Scientist: The target is restriction endonuclease subunit R from a Bacteroidota bacterium, possibly just one domain: MQLHFSNYSIRTRSGEKEEVWDIIRRRWVALTPEEWVRQHLLHYFVHDLHFPAGRVAVEKQVVVNGLKKRTDILLFDQEARPLLLVECKSPDVPLTDQTFRQAAIYNLEWKVPFMMISNGHSHYCAAIDHEAQSFTMLEGLPELA

The starting design is an 84-residue minibinder: EISFLEAFDDDLVIDIKLYEELRKYIKEIYKLGESKSPEERIEAQLKVLKEFYKEQKEKGKDPNKAVEKMIKNLEKYLKELKSQ

Modelled complex:
């Protein structure tokens, strides 16, 4: 699927290391190629899709079935349930159907209805059917908010 | 706007069962909407977490250390906001 990023006012600073402002965590974090992708997606959700920032979590560790996982971006619905799980990759990491399918299988235990992976220029999204333990590739993001 | 999960340090682990127990309380925070100040939202989050913590103690359950940490982090954030 394709996403169009606007020209966001993403804050950066140069010092002893390159940093980028995280609009969700409200702090400066190391500027890496993956972090650049993450910040673009955050701005896309909040500013272009008007998703409430208070329903977004970034890089949190969660335990599922005794396994500790670190999420990249997690969106929550109005009922405070996980809605969209997003995995961010550096732009240099090629995305394939196999890579996405493996990530989708790994996340079936989360009971998240939607999953996305992005490297900033290639994007995949799927709806996850937890009763059937299956997923369906989508041609775009579902209605959020 | 400060996410409820931003009250955790990066190293804290969220047990999904704990999150489900807290979820009904988190929903009340979501209903506050955009009309409330950041301070009012944090104060509401603190009220919810302290109430949950008190209920766990009244049931004879050990206090959840993650919930204690969340309360402390939110108190720190609130103090920082009031100093601006």
């Amino acid at each position: 699927m394709q996403l169009h990023f606007s020209n966001y006012s993403i804050r950066t600073r140069s010092g002893e290391k390159e940093e980028v402002w995280d609009i969700i965590r409200r702090r400066w974090v190391a500027l890496t190629p993956e972090e650049w992708v993450r910040q673009h997606l955050l701005h896309y959700f909040v500013h272009d899709l008007h998703f409430p920032a208070g329903r977004v979590a970034v890089e949190k560790q969660v335990v599922v079935n005794g396994l500790k996982k670190r999420t990249d971006i997690l969106l929550f619905d109005q009922e405070a349930r996980p809605l969209l799980l997003v995995e961010c990759k550096s732009p240099d990491v090629p995305l394939t159907d196999q890579t996405f399918r493996q990530a989708a299988i790994y996340n079936l235990e989360w009971k998240v209805p939607f999953m996305m992976i992005s490297n900033g220029h290639s994007h995949y999204c799927a709806a996850i059917d937890h009763e059937a333990q299956s997923f369906t590739m989508l041609e775009g993001l579902p209605e959020l908010a | 706007e400060i996410s409820f999960l931003e009250a955790f340090d990066d190293d804290l682990v969220i047990d999904i069962k704990l999150y489900e127990e807290l979820r009904k309380y988190i929903k009340e925070i979501y209903k506050l909407g955009e009309s409330k100040s950041p301070e009012e939202r944090i104060e509401a989050q603190l009220k919810v977490l302290k109430e949950f913590y008190k209920e766990q103690k009244e049931k004879g359950k050990d206090p959840n250390k993650a919930v204690e940490k969340m309360i402390k982090n939110l108190e720190k954030y609130l103090k920082e906001l009031k100093s601006q």

How does it sit?

Colleague: The model cannot place it reliably on the target. All structures and binding outcomes here are computed, with nothing measured.

Scientist: What about swapping the binder's isoleucine 2 to lysine and aspartate 15 to asparagine?

Colleague: The predicted effect is negative. Both lie in loops, but with no dependable pose before or after, contacts cannot say why.

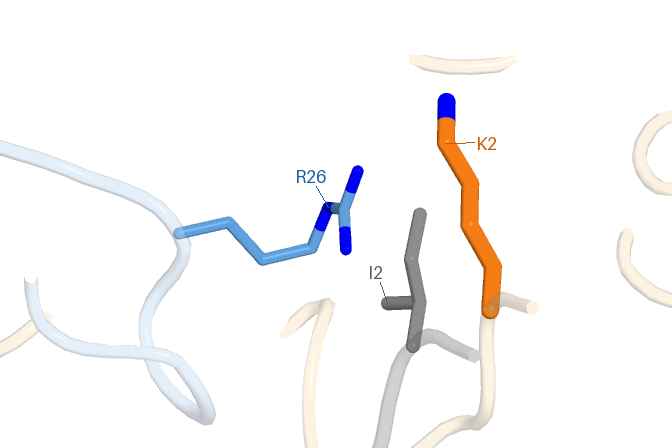
Isoleucine 2 to lysine near target Arg26, with the old side chain gray, the new one orange and target residues blue. Only one of the repeated predictions is pictured each time, with dashes for its possible hydrogen bonds; some don't hold up in repeat predictions, and the text doesn't count them.

Scientist: And isoleucine 16 to glutamate?

Colleague: Predicted affinity rises, making this the best design so far. A clear pose emerges, with Glu16, in helix 2, resting against target Val64 and hydrogen bonding to the backbone of Asn65. Isoleucine's side chain cannot form that bond, which may be why glutamate helps.

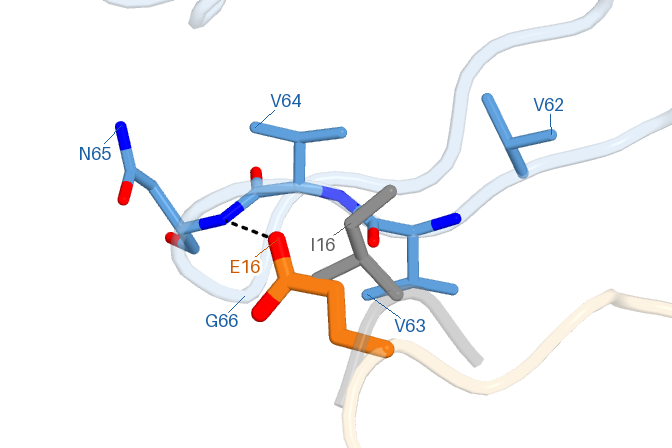
Isoleucine 16 to glutamate beside target Val64 and Asn65.

Scientist: Building on that, leucine 5 to phenylalanine, lysine 27 to alanine and leucine 32 to lysine?

Colleague: The variant is predicted to be neutral and is not kept. In helix 1, Phe5 touches target Ala57 and Phe76, as leucine does. In helix 2, Ala27 still meets target Glu79 but loses lysine's salt bridge, while neither residue at 32 holds a contact.

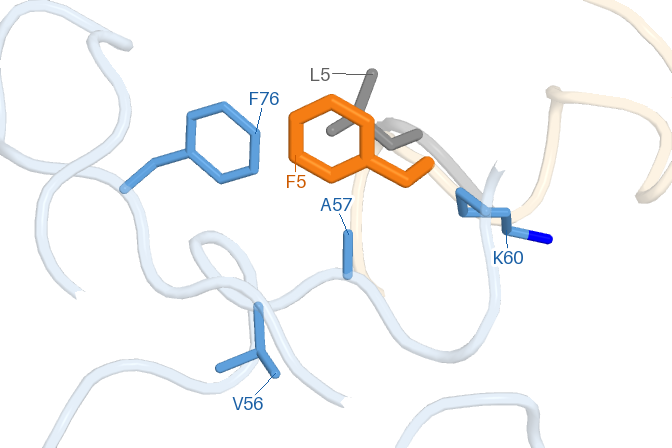
Leucine 5 to phenylalanine near target Ala57 and Phe76.

Scientist: How about aspartate 10 to glutamate, arginine 23 to lysine and lysine 27 to asparagine?

Colleague: That is predicted to bind far worse, and the pose becomes uncertain. Beforehand, the binder's loop residue Asp10 forms salt bridges with target Arg27 and Lys60. In helix 2, Arg23 and Lys27 pair with target Glu79, and Arg23 also hydrogen bonds to its backbone. The swaps at 10 and 23 preserve charge, so reach and geometry may matter, though no single swap can be blamed.

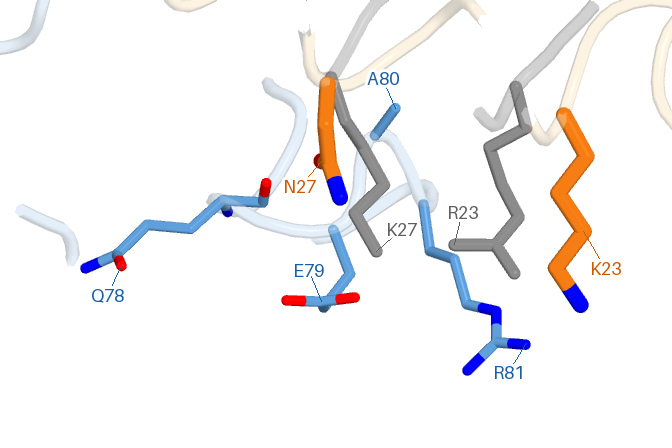
Arginine 23 to lysine and lysine 27 to asparagine, laid onto the earlier pose near target Glu79 and Arg81.

Scientist: Just leucine 5 to phenylalanine and lysine 27 to alanine, then?

Colleague: Predicted affinity holds level, so neither is adopted. Phe5 keeps leucine's partners, and Glu16 trades its bond to target Asn65 for a backbone bond with Val63. Ala27 again gives up the salt bridge to target Glu79, which suggests that pairing is dispensable.

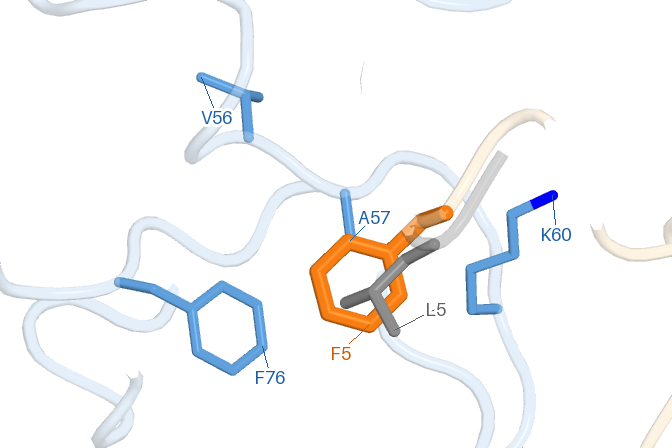
Leucine 5 to phenylalanine beside target Val56, Ala57 and Phe76.

Scientist: What of isoleucine 14 to serine, lysine 27 to alanine and tyrosine 30 to phenylalanine?

Colleague: This is predicted to be beneficial, and all three carry forward. In helix 2, Phe30 retains tyrosine's contacts with target Arg55, Gln78 and Ala80 and adds Phe76. Dropping the hydroxyl may suit that partly nonpolar patch, though the credit cannot be divided. Ala27 stays against target Glu79. In the loop, Ser14 only grazes target Val63, losing isoleucine's backbone bonds to it and Gln61.

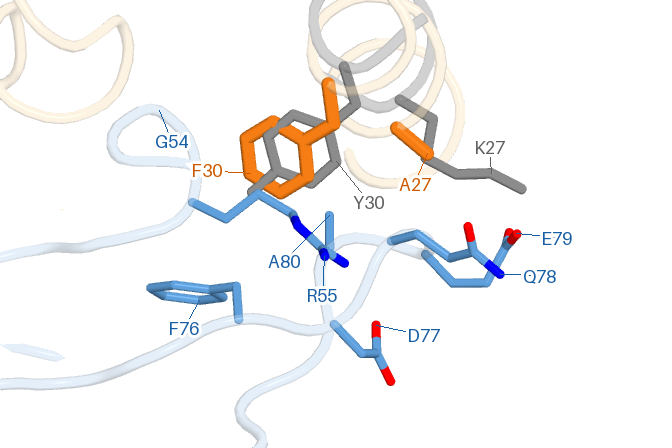
Tyrosine 30 to phenylalanine and lysine 27 to alanine near target Arg55, Phe76 and Glu79.

Scientist: From there, leucine 5 to phenylalanine, tyrosine 53 to glutamine and leucine 81 to aspartate?

Colleague: The model sees little difference, so the best design so far stands. Phe5 covers the same target residues, Arg55 through Ala57 and Phe76, and adds a backbone bond to Lys60, while binder Asp9 and Asp10 lose backbone bonds. Positions 53 and 81, in helices 3 and 4, make no lasting contact either way.

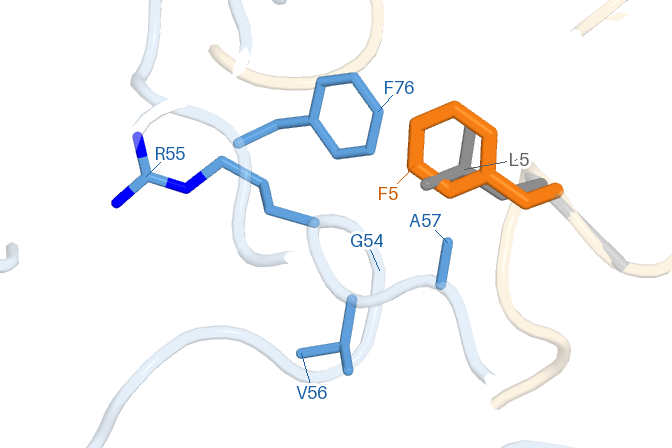
Leucine 5 to phenylalanine near target Arg55, Ala57 and Phe76.

Scientist: And aspartate 11 to lysine, leucine 12 to isoleucine and glutamate 16 to phenylalanine?

Colleague: That variant is less likely to bind, by the model. In the loop, Asp11 touches target Gln61, and Leu12 lies against Lys60 and Phe76 with a backbone bond to Gln61. Their replacements let go. Phe16 touches target Val63 but cannot reproduce glutamate's hydrogen bonds to the Asn65 and Gly66 backbone. Any of these losses could contribute.

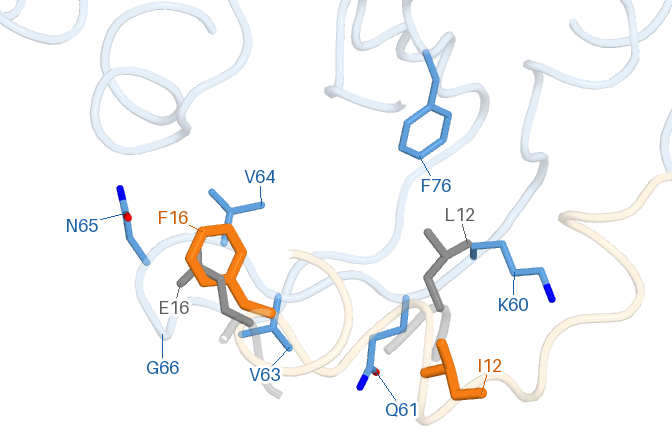
Glutamate 16 to phenylalanine and leucine 12 to isoleucine near target Lys60, Gln61 and Asn65.

Scientist: What about leucine 5 to phenylalanine, alanine 44 to leucine and leucine 46 to isoleucine?

Colleague: The predicted effect is positive, and all three stay. Phe5 has unchanged partners, and positions 44 and 46, in helix 3, have no steady ones. Binder Ser3 and Phe4 gain bonds to the target backbone at Val56 and Gly54, while Asp9 and Asp10 lose backbone bonds. Since earlier Phe5 variants are neutral, the helix 3 swaps may help indirectly through internal packing.

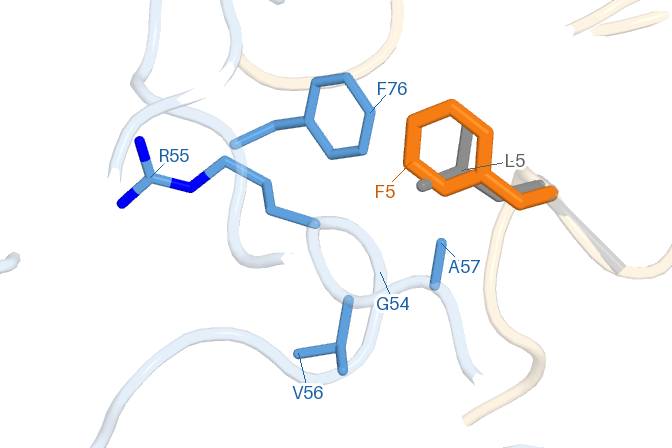
Leucine 5 to phenylalanine beside target Gly54, Val56 and Phe76.

Scientist: Serine 3 to asparagine?

Colleague: Predicted binding is about the same, so serine remains. Both bond from this loop position to the backbone of target Val56. Asparagine also reaches Ile24 and the Ala53 backbone, but binder Phe4 loses its bond to target Gly54, perhaps offsetting the gain.

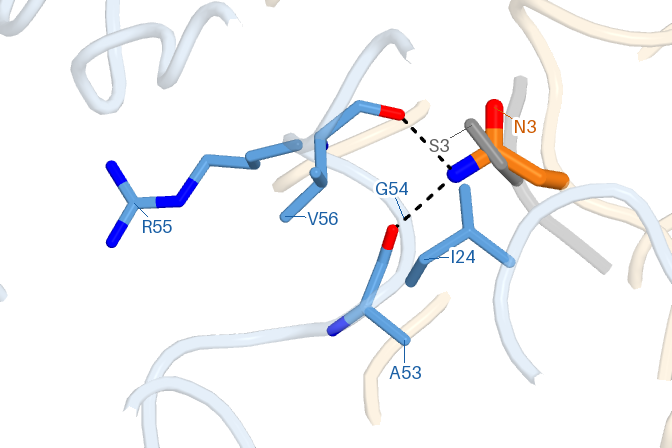
Serine 3 to asparagine near target Ile24, Ala53 and Val56.

Scientist: Isoleucine 26 to threonine with alanine 27 to aspartate?

Colleague: Predicted affinity falls sharply, and no reliable pose remains. These helix 2 residues normally lie against target Ala80 and Glu79, respectively. Threonine offers less nonpolar surface, and aspartate would put a negative charge beside another. Either could be responsible.

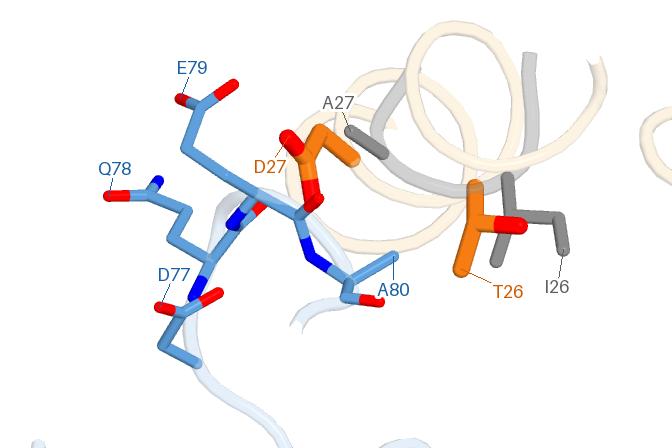
Alanine 27 to aspartate and isoleucine 26 to threonine, laid onto the earlier pose near target Glu79 and Ala80.

Scientist: What does valine 13 to methionine do?

Colleague: It is predicted to be neutral, and valine stays. The longer side chain in this loop keeps target Val62 and reaches Phe76, and its backbone bonds with Val63. Binder Phe4 again loses its bond to target Gly54. There seems to be room here, but no net reward for filling it.

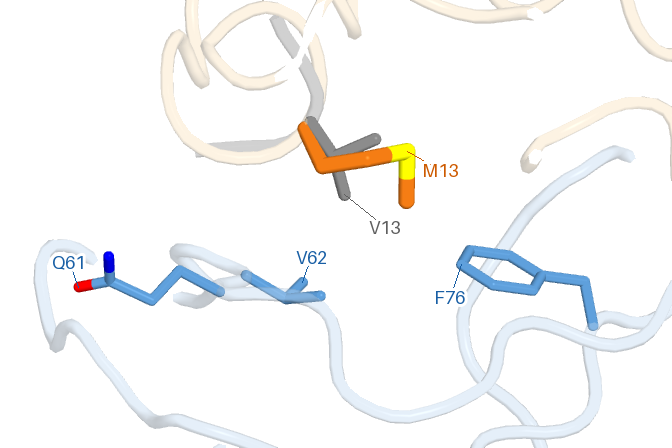
Valine 13 to methionine near target Val62 and Phe76.

Scientist: And leucine 32 to lysine with alanine 66 to isoleucine?

Colleague: The pair is predicted to bind better and joins the best design so far. Neither position, in helices 2 and 4, holds onto the target before or after. Binder Val13 gains contact with target Lys60, but the contacts do little to explain the result.

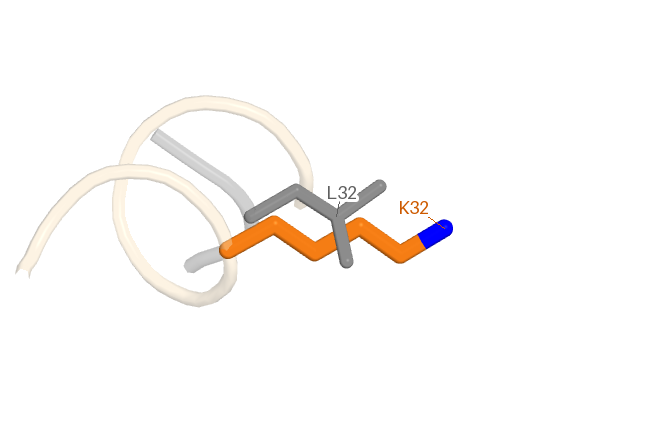
Leucine 32 to lysine, with no target residue close enough to draw.

Scientist: How about glutamate 34 to aspartate and tyrosine 77 to tryptophan?

Colleague: That is predicted to be deleterious. In helix 2, Glu34 hydrogen bonds to target Gln78, whereas Asp34 just touches Pro52, possibly because it is too short. In helix 4, Trp77 loses tyrosine's faint contact with target Arg26, so it may share the blame.

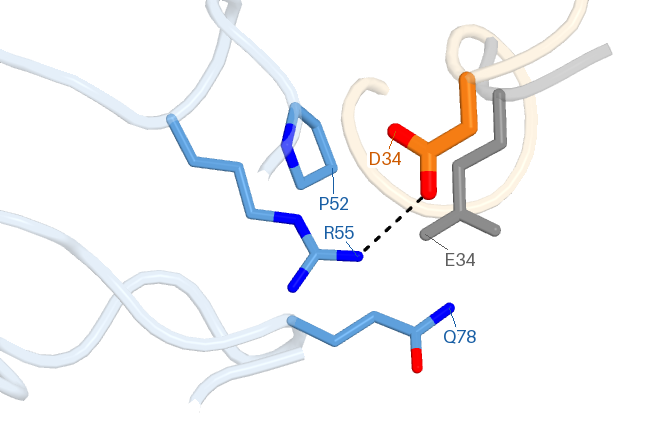
Glutamate 34 to aspartate near target Pro52, Arg55 and Gln78.

Scientist: Isoleucine 2 to arginine and phenylalanine 8 to valine?

Colleague: This variant is more likely to bind, by the model, and both swaps are kept. Arg2 lies against target Arg26, as isoleucine does, despite the like charge. Val8, in helix 1, loses phenylalanine's backbone bond to target Lys60, while binder Ser3 gains a bond to the backbone of target Ala53. That might help, but the cause is unclear.

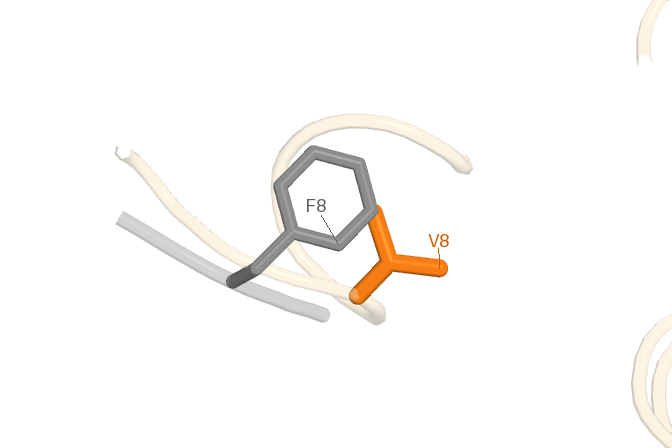
Phenylalanine 8 to valine, with no target residue close enough to draw.

Scientist: And valine 13 to aspartate with glutamate 16 to proline?

Colleague: The predicted effect is strongly negative. Asp13 touches target Gln61, giving up valine's packing against Lys60 and Val62 and its backbone bond with Val63. Pro16 retains only target Val63, losing the bonds to Asn65 and Gly66. Binder Ser3 and Phe4 lose their bonds to the target backbone too. Charge at a nonpolar contact and proline in a helix are both plausible causes.

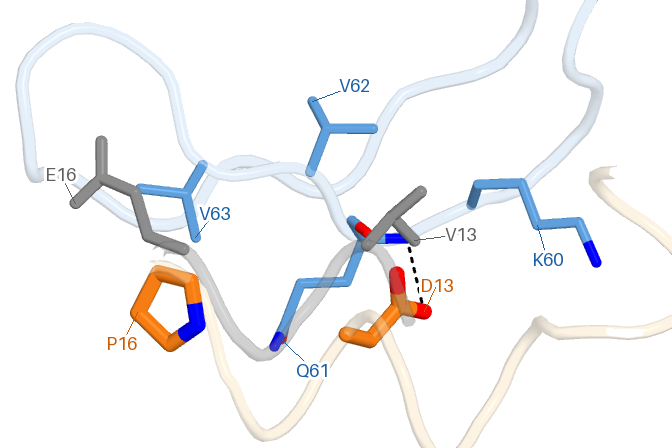
Valine 13 to aspartate and glutamate 16 to proline near target Lys60 through Val63, with the old binder laid onto the new pose.

Scientist: Which design is best overall?

Colleague: The one that adds Arg2 and Val8 to the earlier retained swaps. It is predicted to bind far better than the start, with a confidently modelled interface.

Its sequence is: ERSFFEAVDDDLVSDEKLYEELRKYIAEIFKKGESKSPEERIELQIKVLKEFYKEQKEKGKDPNKIVEKMIKNLEKYLKELKSQ

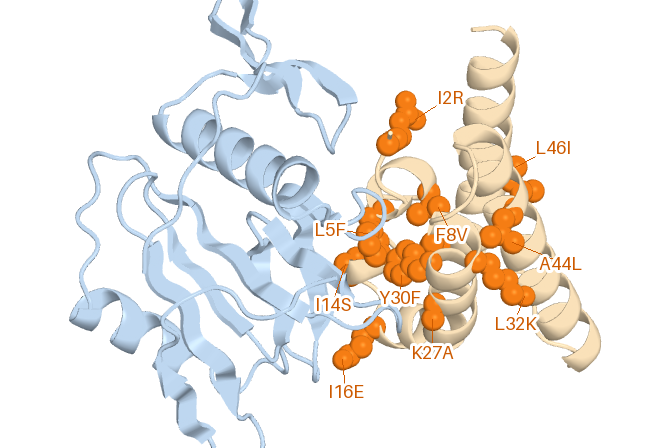
The whole final complex, with the target pale blue, the binder pale orange and side chains that differ from the start as orange spheres.

Scientist: So what does this target want from a binder?

Colleague: The predictions favor hydrogen bonds to its backbone, supported by nonpolar packing. The clearest case is glutamate at binder position 16, reaching target Asn65 and Gly66. Position 3 takes serine or asparagine for the backbone at Ala53 and Val56. Leucine or phenylalanine at 5 covers target Ala57 and Phe76, and valine or methionine at 13 covers Val62.

Along helix 2, the favored design sets Tyr19, Arg23, Ile26, Ala27 and Phe30 against the target stretch from Phe76 to Arg81. Binder Glu6 and Asp10 pair with target Lys60, Lys31 with Glu79, and Glu34 with Arg55.

The predictions disfavor variants with an acid at 13 or 27, phenylalanine or proline at 16, threonine at 26, or even like-charged swaps at 10, 23 and 34. Those all come in combinations, so each warning is tentative.